Client: My target is a bacterial ArsC family transcriptional regulator: MTTVFGIKNCDTLKKALKWLDNQGIDYQYHDYRKDGLDAQMLQTFVAELGWEALINKRGTTYRQLSDEQKAHLDQASAIAIMLDNPAIIKRPLLVHKGSYYLGFKENQYADIFA

The starting antibody Fv is: VH: QVQLVQSGAEVKKPGSSVKVSCKASGGSILYAPISWVRQAPGQGLEWMGWIVPGFGAENYAQKFQGRVIITADESSNTAYMELNSLKSEDTAVYYCAKLEFKVKKSGGKFDLQTSYIWGQGTMVTVSS VL: DIVLTQTPLSLPVSLGDQASISCRSSQSFVDSSGNTYLHWYLQKPGQSPKLLIYKVSNRASGVPDRFSGSGSGTDFTLKISRVEAEDLGVYFCSQHDFLLPITFGAGTKLELK

The two are predicted to dock like this:
């Protein structure tokens, strides 16, 4: 089973989905805003990848966090922030054959699906 | 809140199979582990395996590998445990349990609260 | 694999007594966030297990404050400050992280003298 998680209007996500289409790979796309996001889903991602890896620190959403929020980030507060602000989650997130991957690079996806 | 309702008690002969159902209401079974745990009379709790249906992930205890099959049906929000080649030693109460997470804010701090929600149990008796 | 060893296996008490139950693990399992997924359950006769304490020391919703959990590393303790009749039953420590196998201690039967 292959599932790609993200939100629409992301260039990196579009590139990933286009690459999968071009390779003829069957996948499901799960949009956090359209299809849902909850603590159970996020805890699965956190358990596999770590909460720090999931936070996009280079985006506007992260930069809008207070200094106190940034200094006191932990697993629980990170999940709370991701639930309220799905755009802070690094995307795409790929689940393939029980393995979890963040971001998109063509050479990495070529290795994953080889 | 989430509730788990299991199928009724069963009496089985050695060598047969049993399939126990676990229907969830008040929450989806897709993205958290559904575990199966059994308890023989007068004995402790024994984990059999789990499934995370939405991710196609599963894990079985080595003792049950090859005899237990854990499945789920998304449309009915129901998990199943099938145990094959039954022996008298398989007489037990079989529980399903779903892991629940809740993020709580108290005094300006966040905490990740964890609770298992347990089904009522299903007695399976294996007798000749 | 983690092995959980409970002591004692049987704990006779009088109502109003303090009770203390030990759980030792074969190895430490603290995650990078400082969480230890060591939990305590009570199972009364004919009932499914009920969560009392999660992550070493946190009381589950509806659990009286006479129950407390403590510990670190590989040594964990459940205490009952004043045993009531409704507290009788079998207590299990358990390790469960989200995607790992569940591990249970053998249980401690809390019973009247």
């Amino acid at each position: 089973m292959t599932t790609v998680f993200g939100i629409k209007n992301c260039d990196t996500l579009k590139k990933a989905l286009k690459w999968l289409d071009n390779q003829g790979i069957d996948y499901q796309y799960h949009d956090y805003r359209k299809d849902g996001l909850d603590a159970q889903m996020l805890q699965t991602f956190v358990a596999e990848l770590g909460w720090e890896a999931l936070i996009n620190k280079r985006g506007t959403t992260y930069r809008q966090l207070s200094d106190e929020q940034k200094a006191h980030l932990d697993q629980a507060s990170a999940i709370a922030i991701m639930l309220d602000n799905p755009a802070i989650i690094k995307r795409p997130l790929l689940v393939h054959k029980g393995s979890y991957y963040l971001g998109f690079k063509e050479n990495q996806y070529a290795d994953i699906f080889a | 809140q989430v509730q788990l309702v299991q199928s009724g008690a069963e009496v089985k002969k050695p060598g047969s199979s049993v399939k126990v159902s676990c229907k969830a209401s008040g929450g989806s079974i897709l993205y958290a582990p559904i575990s199966w745990v059994r308890q023989a009379p007068g004995q402790g709790l024994e984990w059999m395996g789990w499934i995370v249906p939405g991710f196609g992930a599963e894990n079985y205890a080595q003792k049950f590998q090859g005899r237990v099959i854990i499945t789920a049906d998304e449309s009915s929000n129901t998990a199943y445990m099938e145990l094959n080649s039954l022996k008298s030693e398989d007489t037990a109460v079989y529980y399903c349990a779903k892991l629940e997470f809740k993020v709580k804010k108290s005094g300006g701090k966040f905490d990740l609260q964890t609770s298992y929600i347990w089904g009522q149990g299903t007695m399976v008796t294996v007798s000749s | 694999d983690i092995v959980l060893t409970q002591t004692p296996l049987s704990l006779p008490v009088s109502l109003g007594d303090q009770a203390s139950i030990s759980c030792r693990s074969s190895q430490s399992f603290v995650d990078s966030s400082g969480n230890t997924y060591l939990h305590w359950y009570l199972q009364k006769p004919g009932q499914s297990p009920k969560l009392l304490i999660y992550k070493v020391s946190n009381r589950a919703s509806g659990v009286p404050d006479r129950f407390s959990g403590s510990g670190s590393g590989t040594d964990f303790t459940l205490k009952i400050s004043r045993v009531e009749a409704e507290d009788l039953g079998v207590y299990f420590c358990s390790q469960h992280d989200f995607l790992l196998p569940i591990t249970f201690g053998a249980g401690t039967k809390l019973e009247l003298k």

How does it sit?

Consultant: Every structure and binding outcome here is computed, not measured. Binder residues carry HC or LC, for heavy or light chain, and are numbered sequentially along each; unprefixed residues are the target's.

The Fv mainly covers two helical stretches. On one, HC Tyr31 meets Met41 and Thr44, HC Ala32 and HC Phe101 meet Gln40, LC Phe98 lies against Gln43, Thr44 and Ala47, and LC Leu99 reaches Glu48. On the other, CDR-H3 residues HC Val103, HC Phe110 and HC Leu112 cover Ala76, Ser77, Ile79 and Ala80. HC Phe55 rests against Phe5, Thr44 and Phe45.

Client: I'm worried HC p.Val103Thr might wreck binding. Should I be?

Consultant: Yes, binding is predicted to worsen. Valine rests on Ile79 and Ala80, whereas this candidate has no reliable placement. Threonine is similar in size, so its hydroxyl probably suits that nonpolar patch poorly.

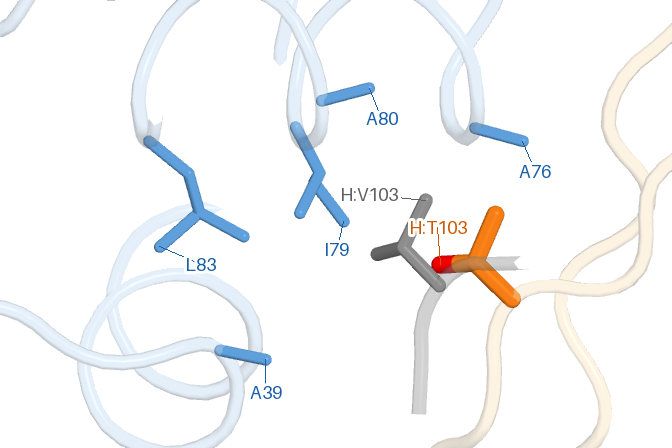
HC p.Val103Thr, with the old side chain gray, the new orange, and target residues including Ile79 and Ala80 blue. Here and below, any dashes link polar atoms that lie close in one sampled model; some don't hold up in repeat predictions, and the text doesn't count them.

Client: Suppose HC p.Val103Met + HC p.Leu112Lys + LC p.Ser33Thr were present. Would it be a poorer binder?

Consultant: Yes, a poorer one is predicted, with an uncertain pose. Both original HC residues touch Ile79, while LC Ser33 only grazes Trp51 and Gln75. A charge beside Ile79 may be costly, but no replacement is isolated.

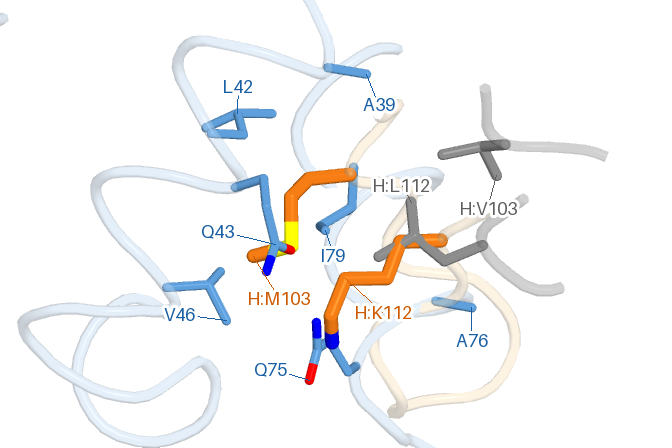
HC p.Val103Met + HC p.Leu112Lys overlaid on the earlier pose, near target Ala76 and Ile79.

Client: Does HC p.Ala32Val leave binding intact?

Consultant: Yes, predicted binding is essentially untouched. Either side chain meets Gln40 from CDR-H1, so the added bulk finds no new partner, and LC Phe98 loses Gln43. Alanine stays.

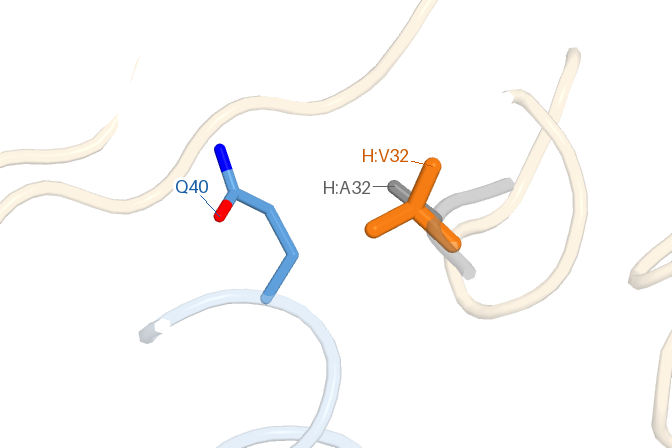
HC p.Ala32Val beside target Gln40.

Client: Should HC p.Tyr31Trp be considered a downgrade from the baseline?

Consultant: No, a predicted upgrade. This CDR-H1 position keeps its Met41 packing and backbone hydrogen bond to Thr44, and adds Phe5, His30 and Gln40. The broader indole ring plausibly covers more surface. This candidate becomes the baseline.

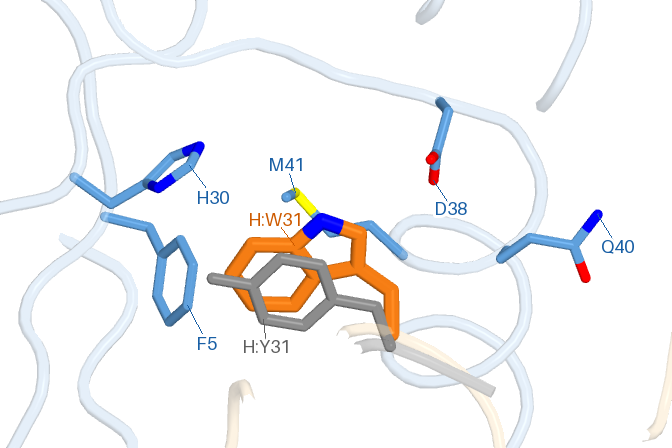
HC p.Tyr31Trp among target Phe5, His30, Gln40 and Met41.

Client: Quick check on LC p.Asn35Asp: gain, loss, or wash?

Consultant: A wash, as modelled. The CDR-L1 asparagine only brushes Gln75, and aspartate makes no lasting contact, so the charge seems too peripheral to matter. The baseline stands.

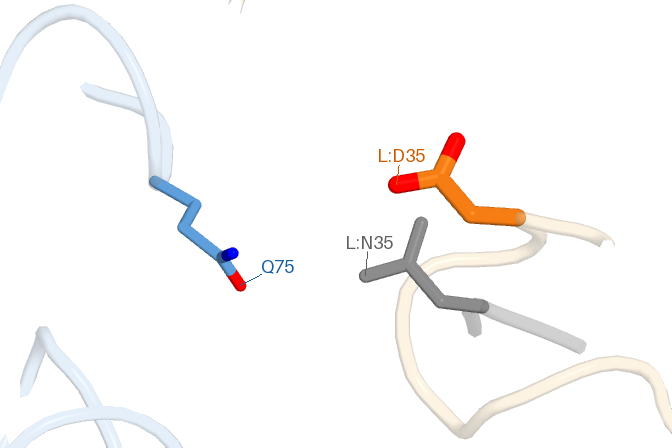
LC p.Asn35Asp near target Gln75.

Client: Is binding worse or better with HC p.Trp31Phe?

Consultant: Worse, by prediction. Phenylalanine keeps Phe5, His30, Met41 and the Thr44 bond but loses Gln40, perhaps because its ring is smaller. A new hydrogen bond from LC Tyr37 to Gln75 doesn't compensate.

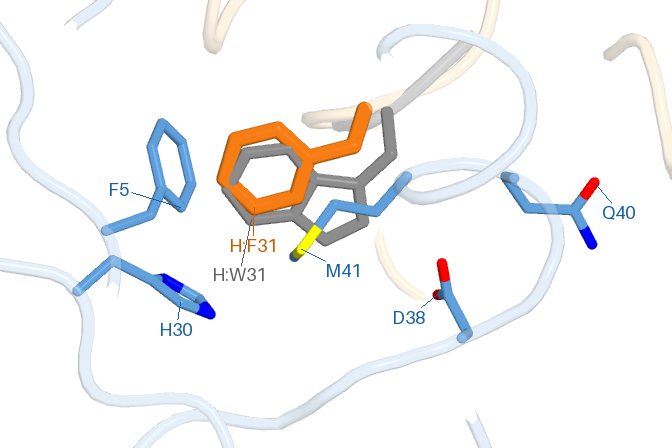
HC p.Trp31Phe with target Phe5, His30, Gln40 and Met41.

Client: Should I worry about HC p.Phe55Tyr + HC p.Val103Asn + HC p.Phe110Ala?

Consultant: Yes, binding is predicted to worsen greatly, and no dependable pose emerges. HC Phe55 lies against Phe5, Thr44, Phe45 and Val95, while the other two share Ala80. Removing nonpolar bulk from CDR-H3 could hurt, though the effects can't be separated.

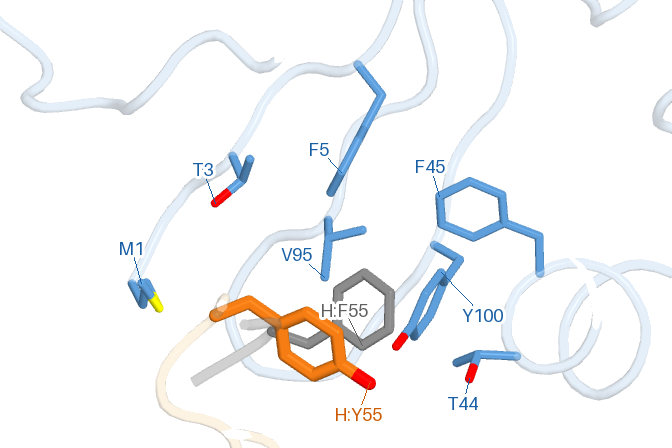
HC p.Phe55Tyr overlaid on the earlier pose, near target Phe5, Phe45 and Val95.

Client: Would LC p.Leu99Val make this a poorer binder?

Consultant: Yes, a far poorer one is expected, with no trustworthy placement. This CDR-L3 leucine only skims Glu48 in the baseline, so its contacts don't explain the size of the drop.

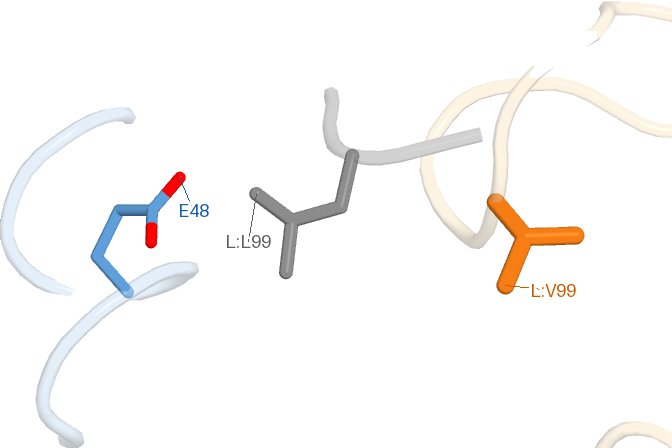
LC p.Leu99Val overlaid on the earlier pose, beside target Glu48.

Client: Does binding survive HC p.Phe55Met?

Consultant: Yes, it is modelled as about the same. This CDR-H2 position keeps Thr44, Phe45 and Val95, trades Phe5 for Tyr100, and gains a backbone-to-backbone hydrogen bond with Gly98. An aromatic ring appears dispensable here, but the baseline keeps phenylalanine.

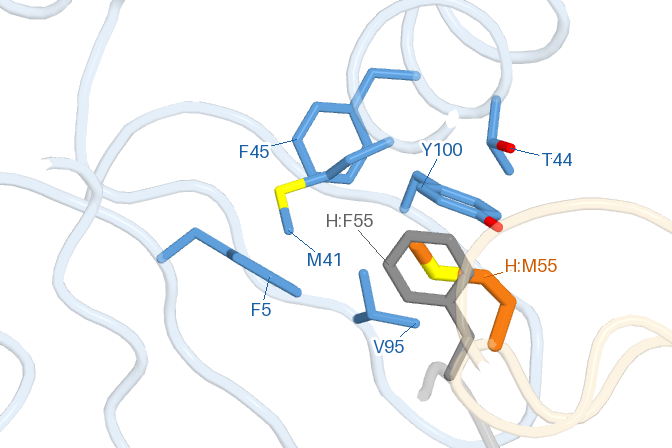
HC p.Phe55Met among target Phe5, Phe45, Val95 and Tyr100.

Client: Would HC p.Phe55Trp count as a downgrade?

Consultant: Yes, a large predicted downgrade. Packing against Phe5, Thr44, Phe45 and Val95 gives way to an unresolved pose. The rigid indole may be too big for that space.

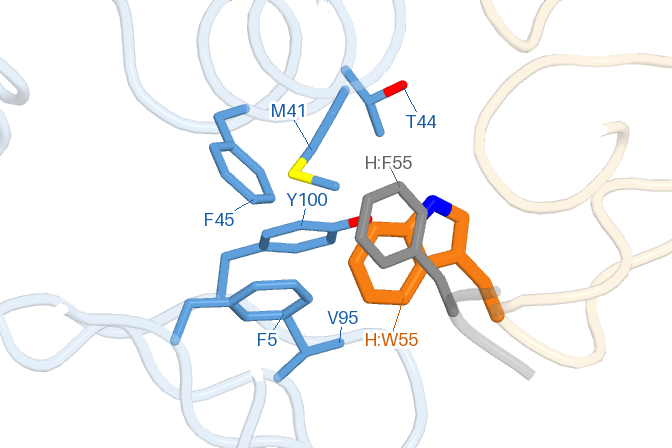
HC p.Phe55Trp with target Phe5, Thr44, Phe45 and Val95.

Client: And HC p.Phe110Tyr: gain, loss, or wash?

Consultant: A predicted gain, and it joins HC Trp31 in the baseline. Both rings cover Ala76, Ser77 and Ala80, so the contacts don't explain the improvement. The hydroxyl might suit a partly exposed edge, but no new hydrogen bond appears.

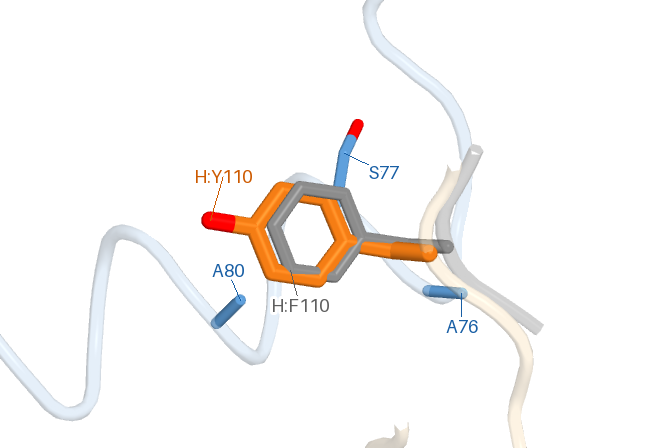
HC p.Phe110Tyr against target Ala76, Ser77 and Ala80.

Client: Is binding worse or better with HC p.Phe55Tyr + HC p.Gly56Tyr + HC p.Lys98Arg?

Consultant: Worse, as computed. HC Tyr55 adds Val95 and Tyr100 to the current Phe5, Thr44 and Phe45 contacts, HC Tyr56 firms up a glancing touch on Met1, and HC Arg98 grazes Gln40 as lysine does. The extra contacts don't account for a loss; replacing glycine might strain the loop.

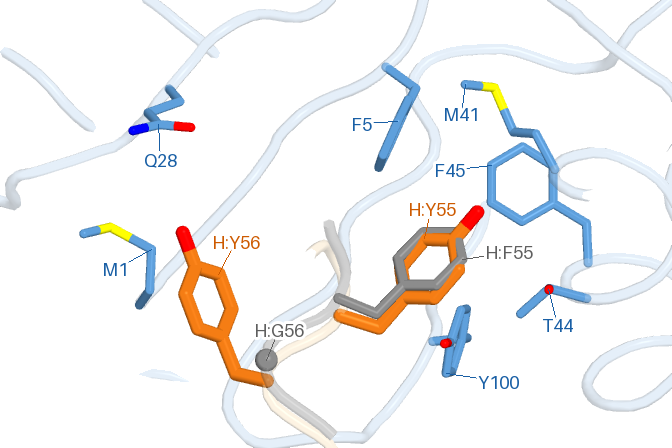
HC p.Phe55Tyr + HC p.Gly56Tyr near target Met1, Phe5 and Tyr100.

Client: Should I fear for binding with HC p.Trp31Phe on this newer baseline?

Consultant: Yes, it is predicted to fall sharply. His30, Met41 and the Thr44 bond remain, but now both Phe5 and Gln40 slip away, although HC Glu100 gains a hydrogen bond to Gln40. Tryptophan's reach again seems important.

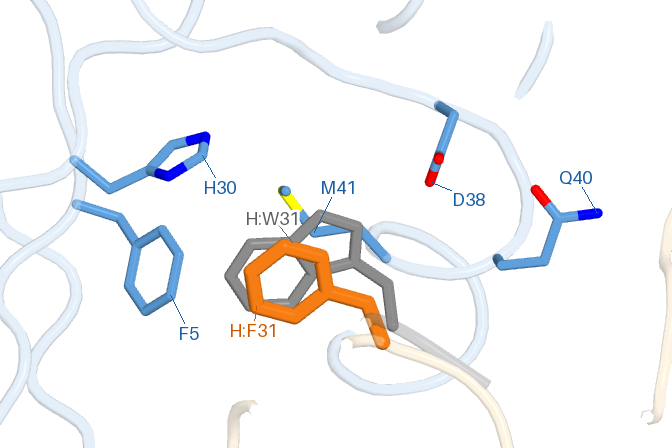
HC p.Trp31Phe beside target Phe5, His30, Gln40 and Met41.

Client: Suppose it carries HC p.Phe101Tyr + HC p.Tyr110Arg + LC p.Phe98Leu. A poorer binder?

Consultant: Yes, far poorer in the prediction, and the pose shifts. HC Tyr101 leaves Gln40 and Gln43 to hydrogen-bond with Asp74 and the Ala76 backbone. LC Leu98 moves from Gln43 to Gln75 and Ala76, while HC Arg110 gives up the ring's packing and merely brushes Gln75. Unchanged residues lose contacts too, including HC Trp31 with Gln40. The new bonds apparently can't repay the disruption.

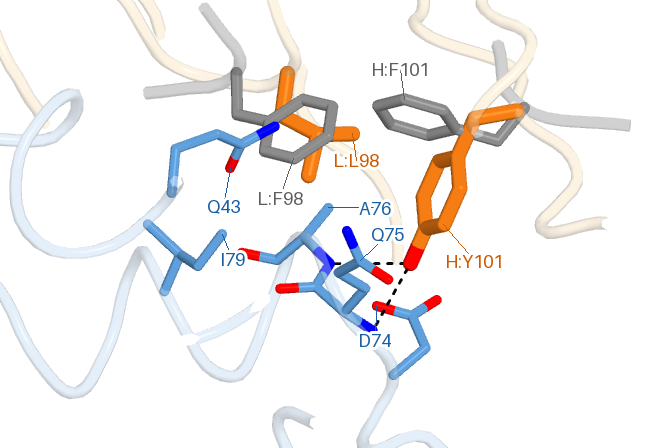
HC p.Phe101Tyr + LC p.Phe98Leu near target Gln43, Asp74 and Ala76, with the old binder overlaid on the new pose.

Client: Does HC p.Glu100Thr + HC p.Val103Trp + LC p.Phe98Thr leave binding intact?

Consultant: No, it severely impairs predicted binding, leaving the placement unclear. HC Glu100 hardly reaches Gln40, but HC Val103 sits on Ile79 and Ala80, and LC Phe98 on Gln43. Crowding one helix while uncovering the other is a possible cause.

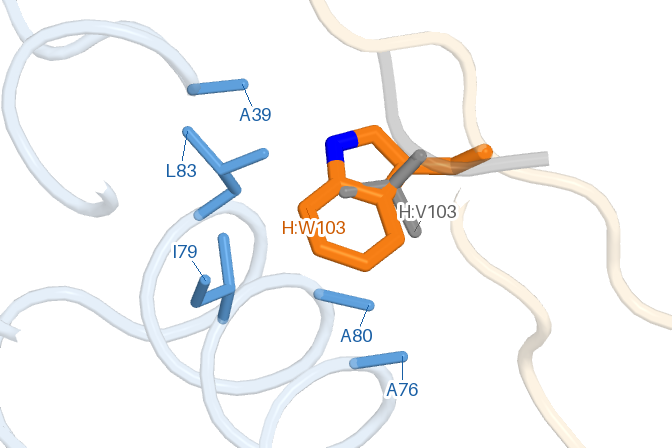
HC p.Val103Trp near target Ile79, Ala80 and Leu83.

Client: Is HC p.Ala32Asn + HC p.Phe55Gln + HC p.Leu112Tyr a step down?

Consultant: Yes, a steep one is predicted, without a convincing pose. In the baseline, alanine meets Gln40, phenylalanine meets Phe5, Thr44 and Phe45, and leucine meets Ile79. Size or polarity changes in all three HC loops, so no single replacement takes the blame.

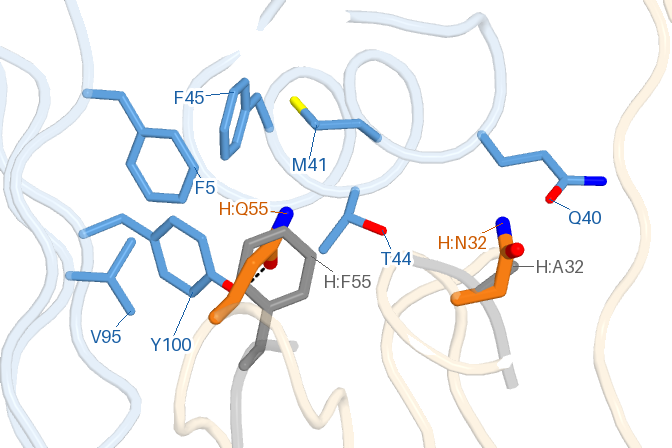
HC p.Ala32Asn + HC p.Phe55Gln near target Phe5, Gln40 and Phe45.

Client: Quick check on HC p.Phe55Asp + HC p.Phe101Leu + LC p.Asp31Phe: gain, loss, or wash?

Consultant: A predicted gain, so all three enter the baseline. HC Asp55 trades Phe5, Thr44 and Phe45 for packing and a hydrogen bond with Tyr100, despite the nearby negative charge of Glu48. HC Leu101 keeps Gln43 and the backbone bond to Gln40, and adds packing against Ala39 and Gln40. LC Phe31 has no stable contact where aspartate grazes Gln75. Meanwhile HC Trp31 exchanges His30 and Gln40 for Thr3 and Val95, and HC Val103 loses Ile79. The interface seems to resettle, and the credit belongs to the combination.

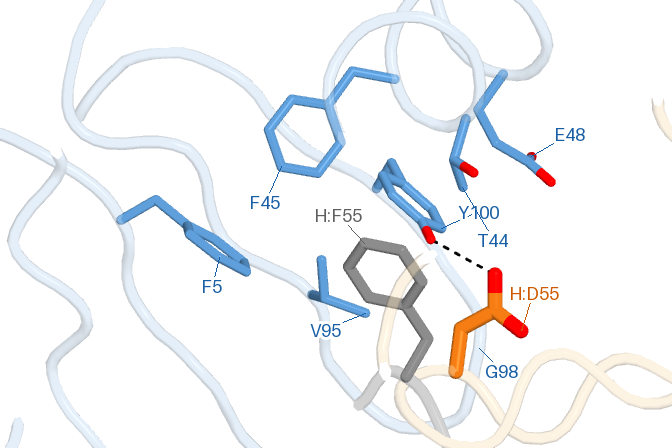
HC p.Phe55Asp near target Phe45, Glu48 and Tyr100.

Client: Which design is best overall?

Consultant: That candidate, which is predicted to bind far better than the start and has a confidently modelled interface. It carries HC p.Tyr31Trp + HC p.Phe55Asp + HC p.Phe101Leu + HC p.Phe110Tyr + LC p.Asp31Phe.

Its sequence is: VH: QVQLVQSGAEVKKPGSSVKVSCKASGGSILWAPISWVRQAPGQGLEWMGWIVPGDGAENYAQKFQGRVIITADESSNTAYMELNSLKSEDTAVYYCAKLELKVKKSGGKYDLQTSYIWGQGTMVTVSS VL: DIVLTQTPLSLPVSLGDQASISCRSSQSFVFSSGNTYLHWYLQKPGQSPKLLIYKVSNRASGVPDRFSGSGSGTDFTLKISRVEAEDLGVYFCSQHDFLLPITFGAGTKLELK

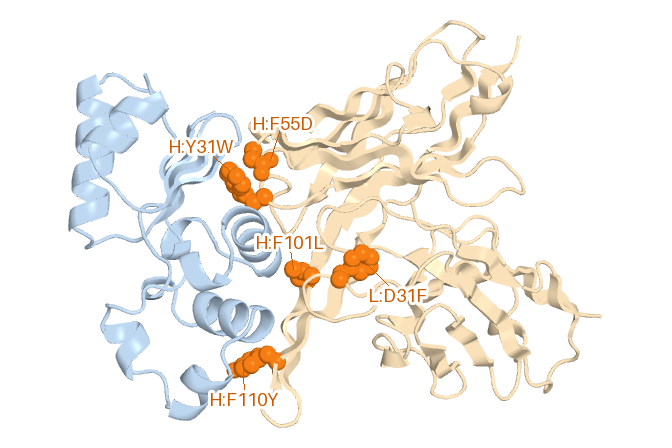
The final complex, with the target pale blue, the binder pale orange, and side chains differing from the start as orange spheres.

Client: What does this target want from a binder?

Consultant: The predictions favor broad HC Trp31 over Phe5 and Met41, its backbone bonded to Thr44, and HC Tyr110 across Ala76, Ser77 and Ala80; single replacements support both. They also favor small, nonpolar HC Val103 by Ala80, and keeping LC Leu99 despite its faint contact. Support for hydrophobic HC Leu101 and LC Phe98 around Gln43, HC Leu112 by Ala76, and HC Asp55 bonded to Tyr100 comes only from combinations. HC position 55 also accepts phenylalanine or methionine.

They argue against tryptophan there, a smaller ring replacing HC Trp31, a polar substitute for HC Val103, and shortening LC Leu99. Added contacts alone don't ensure better predicted binding.